# Fitting a helical minibinder to a bacterial growth inhibitor

Our target is a growth inhibitor from the Terrabacteria group, or possibly one domain of that protein.

Here is its sequence: MMISSKPSIGDIWLAWVEFADHPNVGKVRPVVVIDVQNDTCTVVAAKITSKNLEVDSSGKCIPILDWATYGLRRPSYIRLDQKLELSFEKLLRDAPIGRLSRIYLDVISDALNNL

The site we are looking at is made mostly of strands and loops. The target's strands offer hydrophobic side chains, including W13, L14, W16 and V28, while its loops carry the positive charges of K51, R73, R74 and R93. A helical stretch adds F88 and E89.

Our binder has 68 residues, with a short opening loop and two helices, and it starts as: SKRKSATEKVALMKRVIPWATAELKGLKADLAEETSKVDRKDLEHQIEDAKYDLEAYHELLEEFKAQQ

Predicted structure:
């Protein structure tokens, strides 16, 4: 049976994210899709965490002030300092849990272009 | 590659729940020995996050079981 929903830029998906130093150990966490690589069936994504922005020395954590409107359960931050490449099979559920507004996509684009 | 089946998602949740339970237990043990006010507050935040995650994993497990 074919899965009908495909990831798109700006989607928020629940994903299985493995720890770099522990094979087969990880967490389910929300990610925002930054790019879609259909040829390899992978996405480039940024983790969404509940960690306070003030402890992030990279300066690339974007607060999601209206987090509930995007299907998130807690005040949250987009972590652009550590992007992930995830195969589509790591994306859980049949559809995204939410989709960022254009305002956030513009903020993300500006942050990725400014070092 | 293809999205995980409902059965594969159930298997994933059954594997992750013991790991999340152990993480929560470890954080509580760390808090019991921590004396720094700043570090205690950070551990308390991490514990609340771990509790919410574990609750969510149980909910996802039941959701995926219903799809089998």
């Amino acid at each position: 049976m074919m899965i009908s929903s495909k990831p798109s830029i700006g989607d928020i998906w629940l994903a299985w994210v493995e720890f770099a130093d522990h094979p087969n150990v990880g967490k389910v966490r929300p990610v925002v899709v930054i790019d879609v690589q259909n040829d390899t069936c992978t996405v480039v994504a940024a983790k969404i965490t509940s960690k306070n922005l003030e402890v992030d020395s990279s300066g690339k954590c974007i607060p999601i002030l209206d987090w509930a409107t995007y299907g998130l359960r807690r005040p949250s931050y987009i972590r652009l300092d550590q992007k992930l490449e995830l195969s589509f099979e790591k994306l859980l559920r049949d559809a995204p849990i939410g989709r960022l507004s254009r305002i956030y996509l513009d903020v993300i684009s500006d942050a990725l272009n400014n070092l | 590659s293809k999205r995980k089946s409902a059965t594969e998602k159930v298997a994933l949740m059954k594997r992750v729940i013991p790991w999340a339970t152990a993480e929560l237990k470890g954080l509580k043990a760390d808090l019991a020995e921590e004396t720094s006010k700043v570090d205690r507050k950070d551990l308390e935040h991490q514990i609340e996050d771990a509790k919410y995650d574990l609750e969510a994993y149980h909910e996802l497990l039941e959701e995926f079981k219903a799809q089998q």

Every structure and binding effect here comes from computer prediction rather than measurement. In each round, we make one or more substitutions in the best binder so far, which I call the reference, and compare the two.

## The binder's opening loop and two helices

Round 1 is L12->F, in the first helix. The starting design has no reliable placement on the target, so I cannot tell you what the leucine touches. Applied to the reference, L12->F disfavors predicted binding. The variant has no reliable placement either. The ring may be too bulky, but we have no contacts to confirm that.

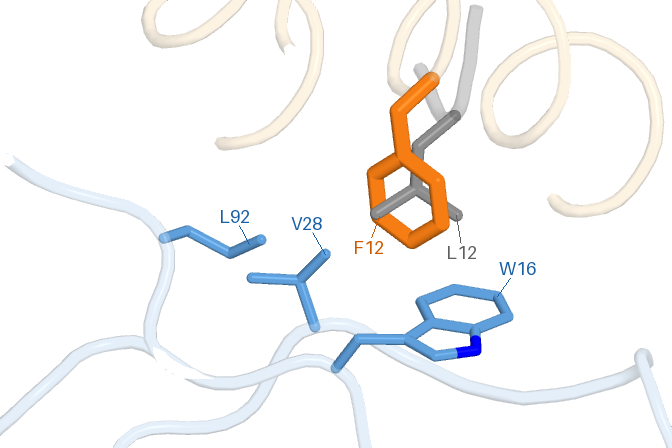
L12->F is shown with target W16, V28 and L92, with the old side chain gray, the new one orange and the target's residues blue. Each close-up shows one of several predicted models, with close polar atoms joined by dashes; the text follows the consensus of the predictions, so the two can differ.

Round 2 tries S1->H at the tip of the opening loop, where the serine has no known partner. The predicted binding verdict is steady. The binder's position remains uncertain, and we keep the serine.

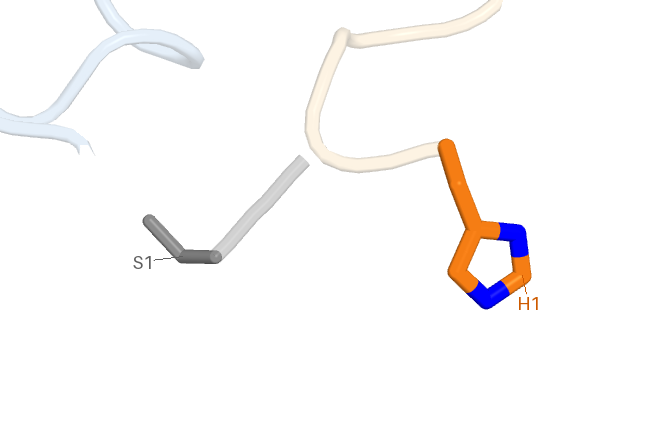
S1->H is shown with the old binder laid onto the new pose and no target residue near enough to draw.

Round 3 replaces the same serine with a longer, neutral amide, S1->Q. This variant's predicted affinity probably stays level with the reference. Again there is no settled pose and we keep nothing. Both results suggest that this terminal side chain matters little at this stage.

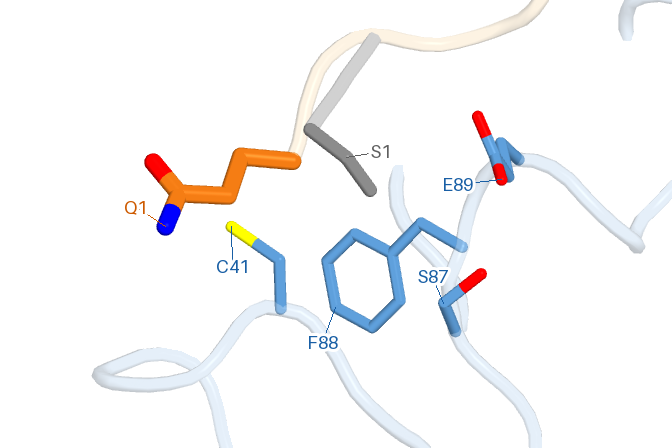
S1->Q is shown with target C41, S87, F88 and E89.

Round 4 combines L12->S + D49->N + L60->F + E63->R, the last three in the second helix, none with established contacts. The variant's modelled binding underperforms the reference. No dependable pose emerges to explain why. Losing a hydrophobic side chain and two negative charges might matter, but we cannot separate those effects.

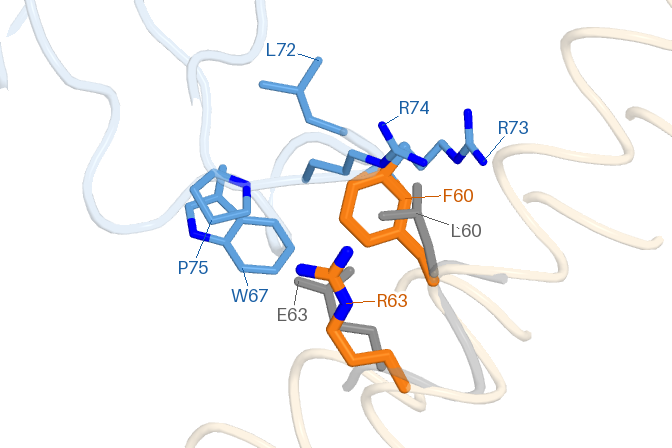
L60->F + E63->R is shown with target W67, L72, R73, R74 and P75, with the old binder laid onto the new pose.

Round 5 revisits two of those positions with L12->P + D49->A. With these in place, predicted binding falls, and the placement stays unresolved. Proline lacks the backbone hydrogen bond donor that a helix relies on, so it is a plausible culprit, although losing the aspartate could also contribute.

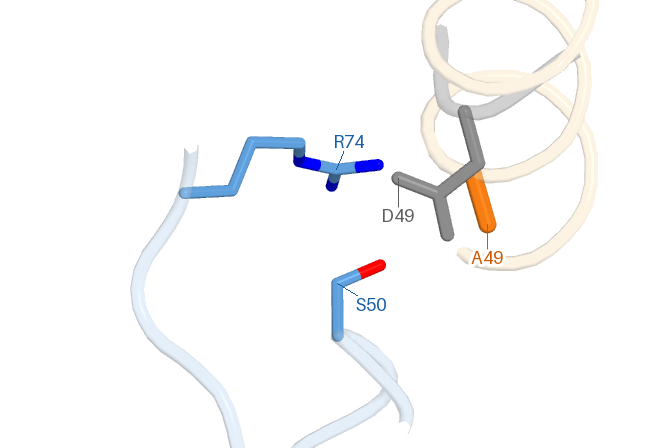
D49->A is shown with target S50 and R74.

Round 6 is R3->N + E63->H, removing a charge from the loop and another from the second helix, neither with a known partner. Applied to the reference, the pair is predicted to disfavor binding. There are no trustworthy contacts to explain it, and the starting design remains our reference.

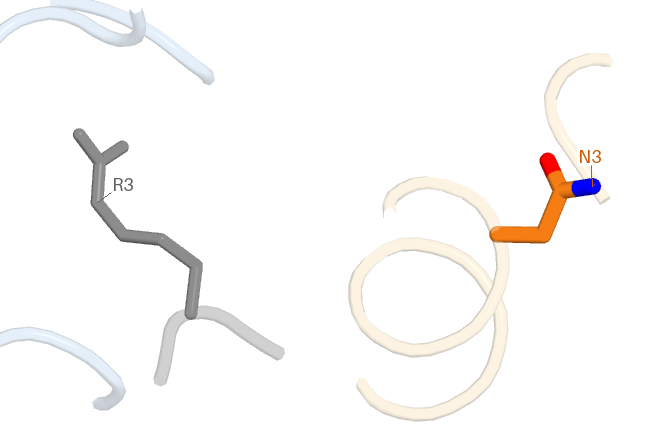
R3->N is shown with the old binder laid onto the new pose and no target residue within drawing range.

Round 7 is K2->P + H45->F, again in the loop and second helix, and again with no contacts to start from. The computed verdict is improved binding, and this becomes the reference. We now have a defined pose, in which binder F45 rests against target K51 and binder P2 grazes target E89. A phenyl ring suits the hydrocarbon stem of a lysine, and proline may stiffen the loop, so either could be responsible.

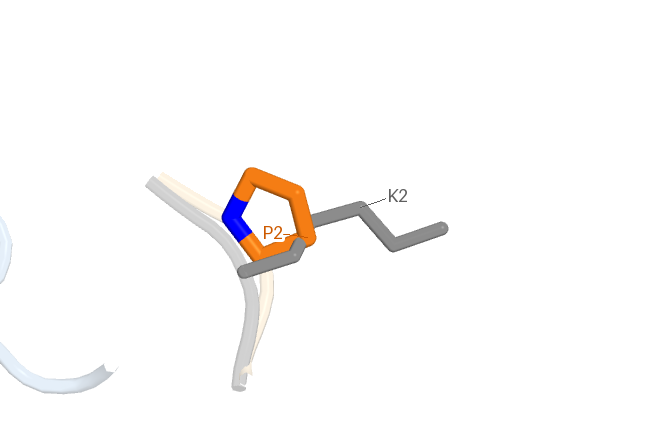
K2->P is shown with no target residue close enough to draw.

## The first helix, facing target V25 and V28

Round 8 is W19->H, replacing a first-helix tryptophan that lies against target V25. The variant's predicted affinity probably rises above the reference, and we carry it forward. The histidine has no persistent target contact, but target K27 switches its salt bridge from binder D53 to binder E23. Perhaps the smaller ring lets the helices settle differently, though the local contacts do not explain the gain.

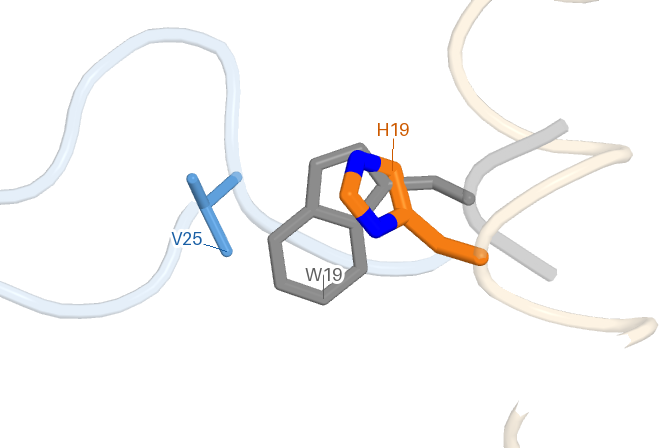
W19->H is shown with target V25.

Round 9 brings P2->Y + K9->Y + M13->W + D42->Q. In the reference, P2 grazes target E89, K9 skims target L92, R93 and D94, M13 sits against target V28, and D42 forms a salt bridge with target K51. This variant's modelled binding underperforms the reference by a wide margin. The defined pose disappears. Three added aromatic side chains may crowd the interface, and glutamine cannot supply the aspartate's charge.

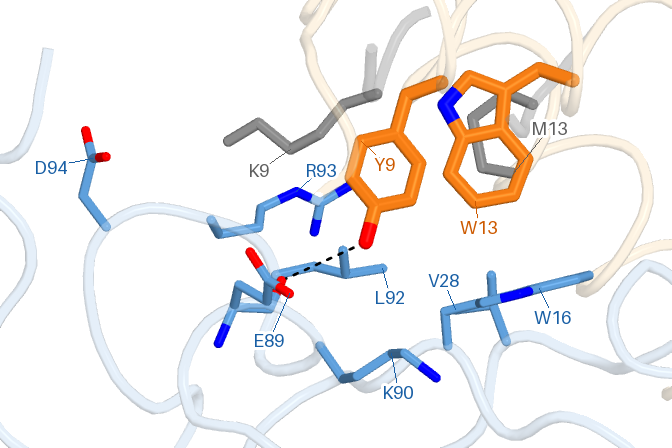
K9->Y + M13->W is shown with target residues including W16, V28, L92, R93 and D94.

## The second helix, along the target's basic loops

Round 10 is S1->D + D42->N + F45->H + F64->Y. Binder S1 lightly touches the target around F88, D42 and F45 both engage target K51, and F64 leans on target R93. With these substitutions in place, predicted binding falls steeply, and the pose becomes uncertain. Notice that both partners of target K51 change together. Losing a charge pair and a nonpolar contact there is a reasonable explanation, though nothing isolates it.

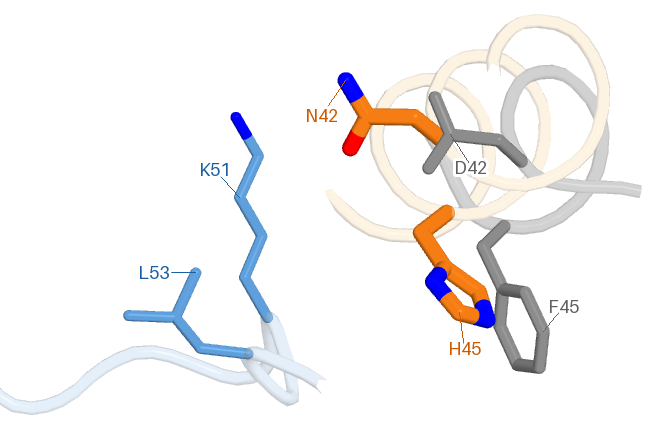
F45->H + D42->N is shown with target K51 and L53.

Round 11 stays within the second helix: Y52->F + E59->Q + F64->M + Q67->N. Binder Y52 and F64 lie against target R74 and R93 respectively, E59 brushes target R73, and Q67 brushes target M2 and D94. Applied to the reference, this set strongly disfavors predicted binding. No reliable placement survives. Arginines pair well with acids and aromatic rings, so altering the partners of three arginines may be the cause, conservative as the substitutions look.

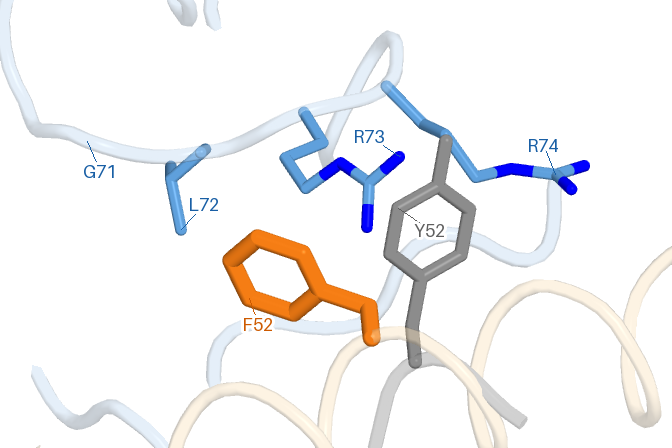
Y52->F is shown with target G71, L72, R73 and R74.

Round 12 is S1->I + D42->Y + Y52->R + E59->W. The old residues supply, in order, a light touch around target F88, the salt bridge to target K51, packing against target R74 and a glancing contact with target R73. The predicted verdict is much worsened binding, with no settled pose. Removing two acids and adding an arginine plausibly works against this positively charged surface.

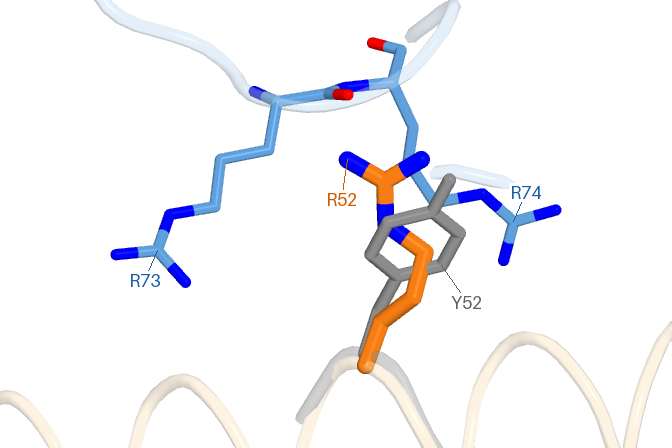
Y52->R is shown with target R73 and R74, with the variant laid onto the earlier design's pose.

## The target's F88 patch and R73–R74 loop

Round 13 is R3->Q + E55->R. Binder R3 hydrogen bonds to the backbone of target S5, F88 and R93, and nestles against target W13, F88 and L91. Binder E55 just reaches target R73. The variant's computed binding underperforms the reference. Binder Q3 now hydrogen bonds to target S4 instead, binder R55 puts a positive charge near target R73, and binder F64 loses its packing against target R93. Both the lost loop contacts and the repulsion could contribute.

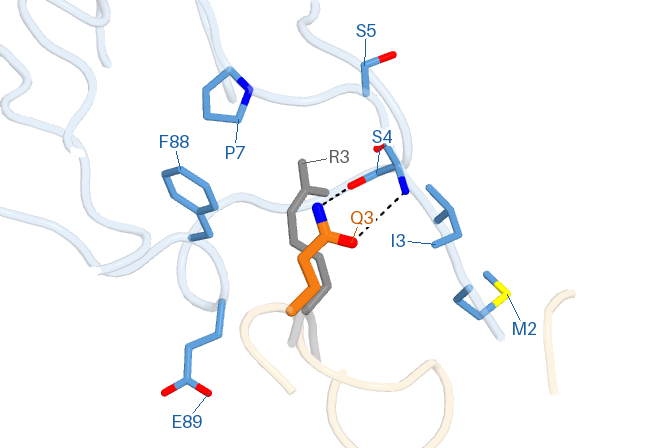
R3->Q is shown with target residues including S4, S5, F88 and E89.

Round 14 is F45->R + E48->T + D49->M + Q67->F. Binder F45 rests on target K51, while D49 hydrogen bonds to target S50 and forms a salt bridge with target R74. E48 only skims target R74, as Q67 does target M2 and D94. This variant's predicted affinity probably sinks far below the reference. The pose is no longer dependable. I suspect the positive charge introduced beside target K51 and the loss of the aspartate's polar bonds.

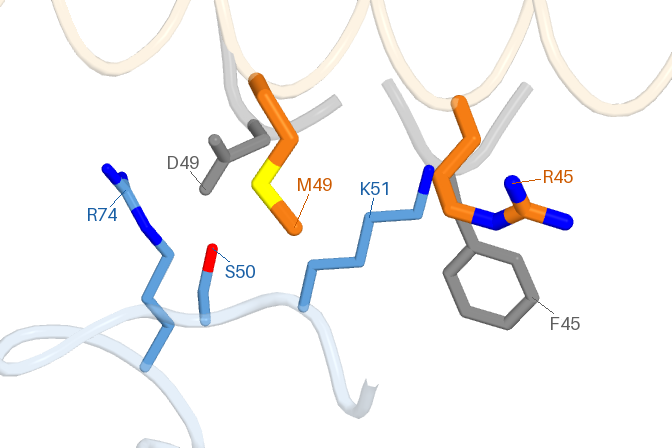
D49->M + F45->R is shown with target S50, K51 and R74.

Round 15 pairs R3->I + E59->Q, replacing the arginine that bonds to the target's backbone and the glutamate that brushes target R73. With these in place, expected binding falls, and we lose the defined pose. Isoleucine's side chain cannot donate hydrogen bonds, and like the asparagine and glutamine tried earlier, it lacks arginine's reach and charge. That fits all three results, though each involves a second substitution.

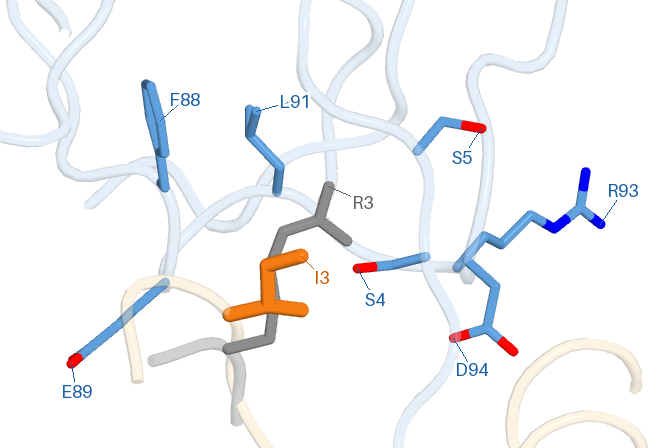
R3->I is shown with target residues including S5, F88, L91 and R93.

Round 16 takes E59->W alone, at that same light contact with target R73. Applied to the reference, it strongly disfavors modelled binding. The binder has no clear placement, perhaps because the large ring does not fit or because the negative charge matters. So even a lightly touching position can be sensitive, and this substitution alone could account for round 12.

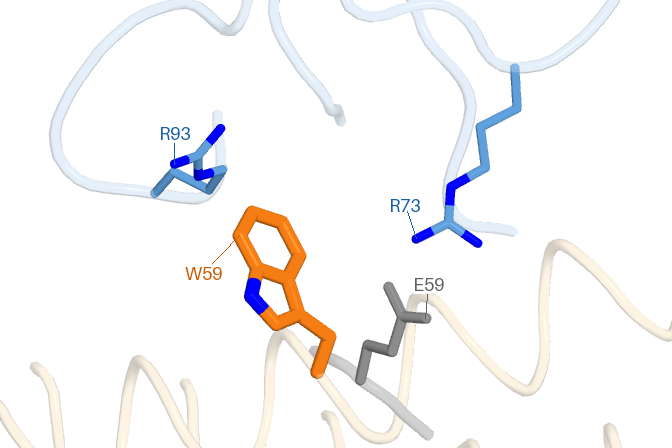
E59->W is shown with target R73 and R93.

Round 17 is A56->E, about one helical turn away, where the alanine scarcely reaches target R73. The predicted binding verdict is improved, and we have a new reference. Binder E56 now packs against target L14 and R73. Its longer side chain probably fills space that alanine leaves empty. The negative charge may suit the neighborhood too, although the modelled contact is packing rather than a salt bridge.

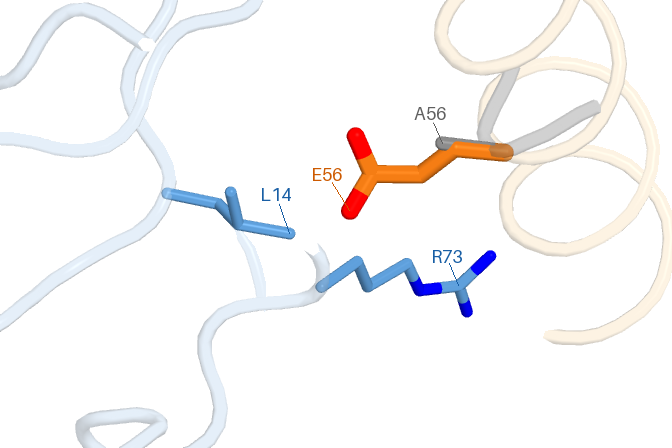
A56->E is shown with target L14 and R73.

## Target E89 and the interface margins

Round 18 is K4->L + K14->H + P18->A + E48->T. Binder K4 lies against target E89, K14 and P18 in the first helix have no lasting target contact, and E48 skims target R74. The variant's predicted affinity probably rises above the reference, and we keep all four.

Binder L4 still rests on target E89, and the other three new residues make no steady contact. The gains appear elsewhere, as binder V16 meets target V28 and binder H19 meets target F19 and V25. Removing a proline may let the first helix sit more snugly, but we cannot credit any one substitution.

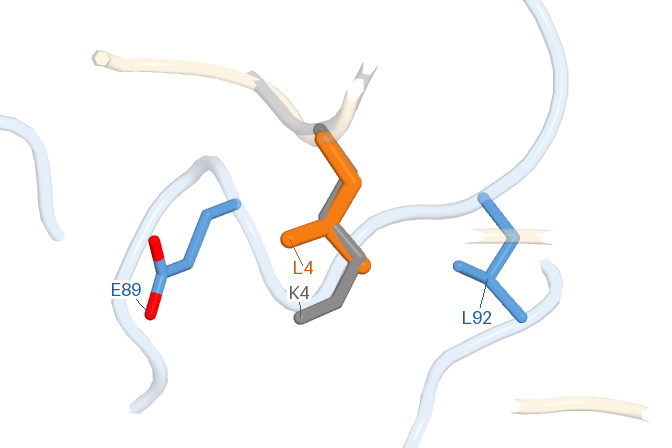
K4->L is shown with target E89 and L92.

## The whole interface

That variant is our best overall, with a confidently modelled interface and predicted binding far better than the start. It carries K2->P + K4->L + K14->H + P18->A + W19->H + H45->F + E48->T + A56->E.

Its sequence is: SPRLSATEKVALMHRVIAHATAELKGLKADLAEETSKVDRKDLEFQITDAKYDLEEYHELLEEFKAQQ

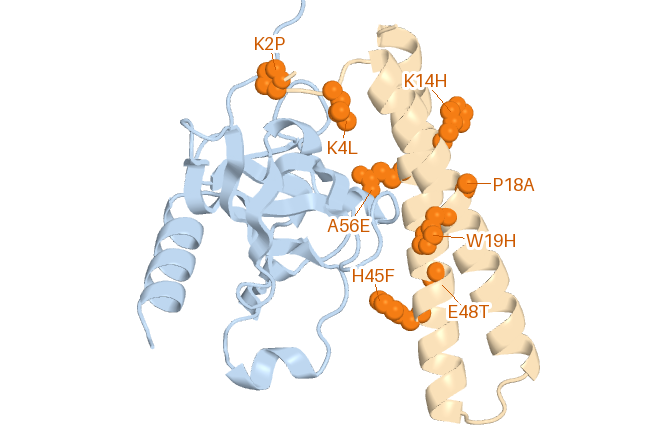
The final complex is shown with the target pale blue, the binder pale orange and the side chains that differ from the start as orange spheres.

So what does this target want? In the opening loop, the predictions favor arginine at binder position 3, where it can lie against target W13 and F88 while hydrogen bonding to the target's backbone. Along the first helix, they favor a hydrophobic face, with binder L12, M13 and V16 covering target W16, V28 and L92. At position 19, beside target F19 and V25, they prefer histidine to tryptophan.

Along the second helix, the favored design meets the target's positive side chains with both charge and packing. Binder D42 and F45 engage target K51, while binder D49, Y52 and D53 surround target R74, with D53 once again bridging to target K27. Binder E56 and E59 meet target R73, and binder L60, E63 and F64 meet target R93.

The predictions argue against tryptophan at binder position 59 and phenylalanine at 12. Less directly, because those substitutions come in groups, they argue against replacing binder R3, putting proline in the first helix, stripping away the salt-bridging acids, or pointing new positive charges at the target's basic loops.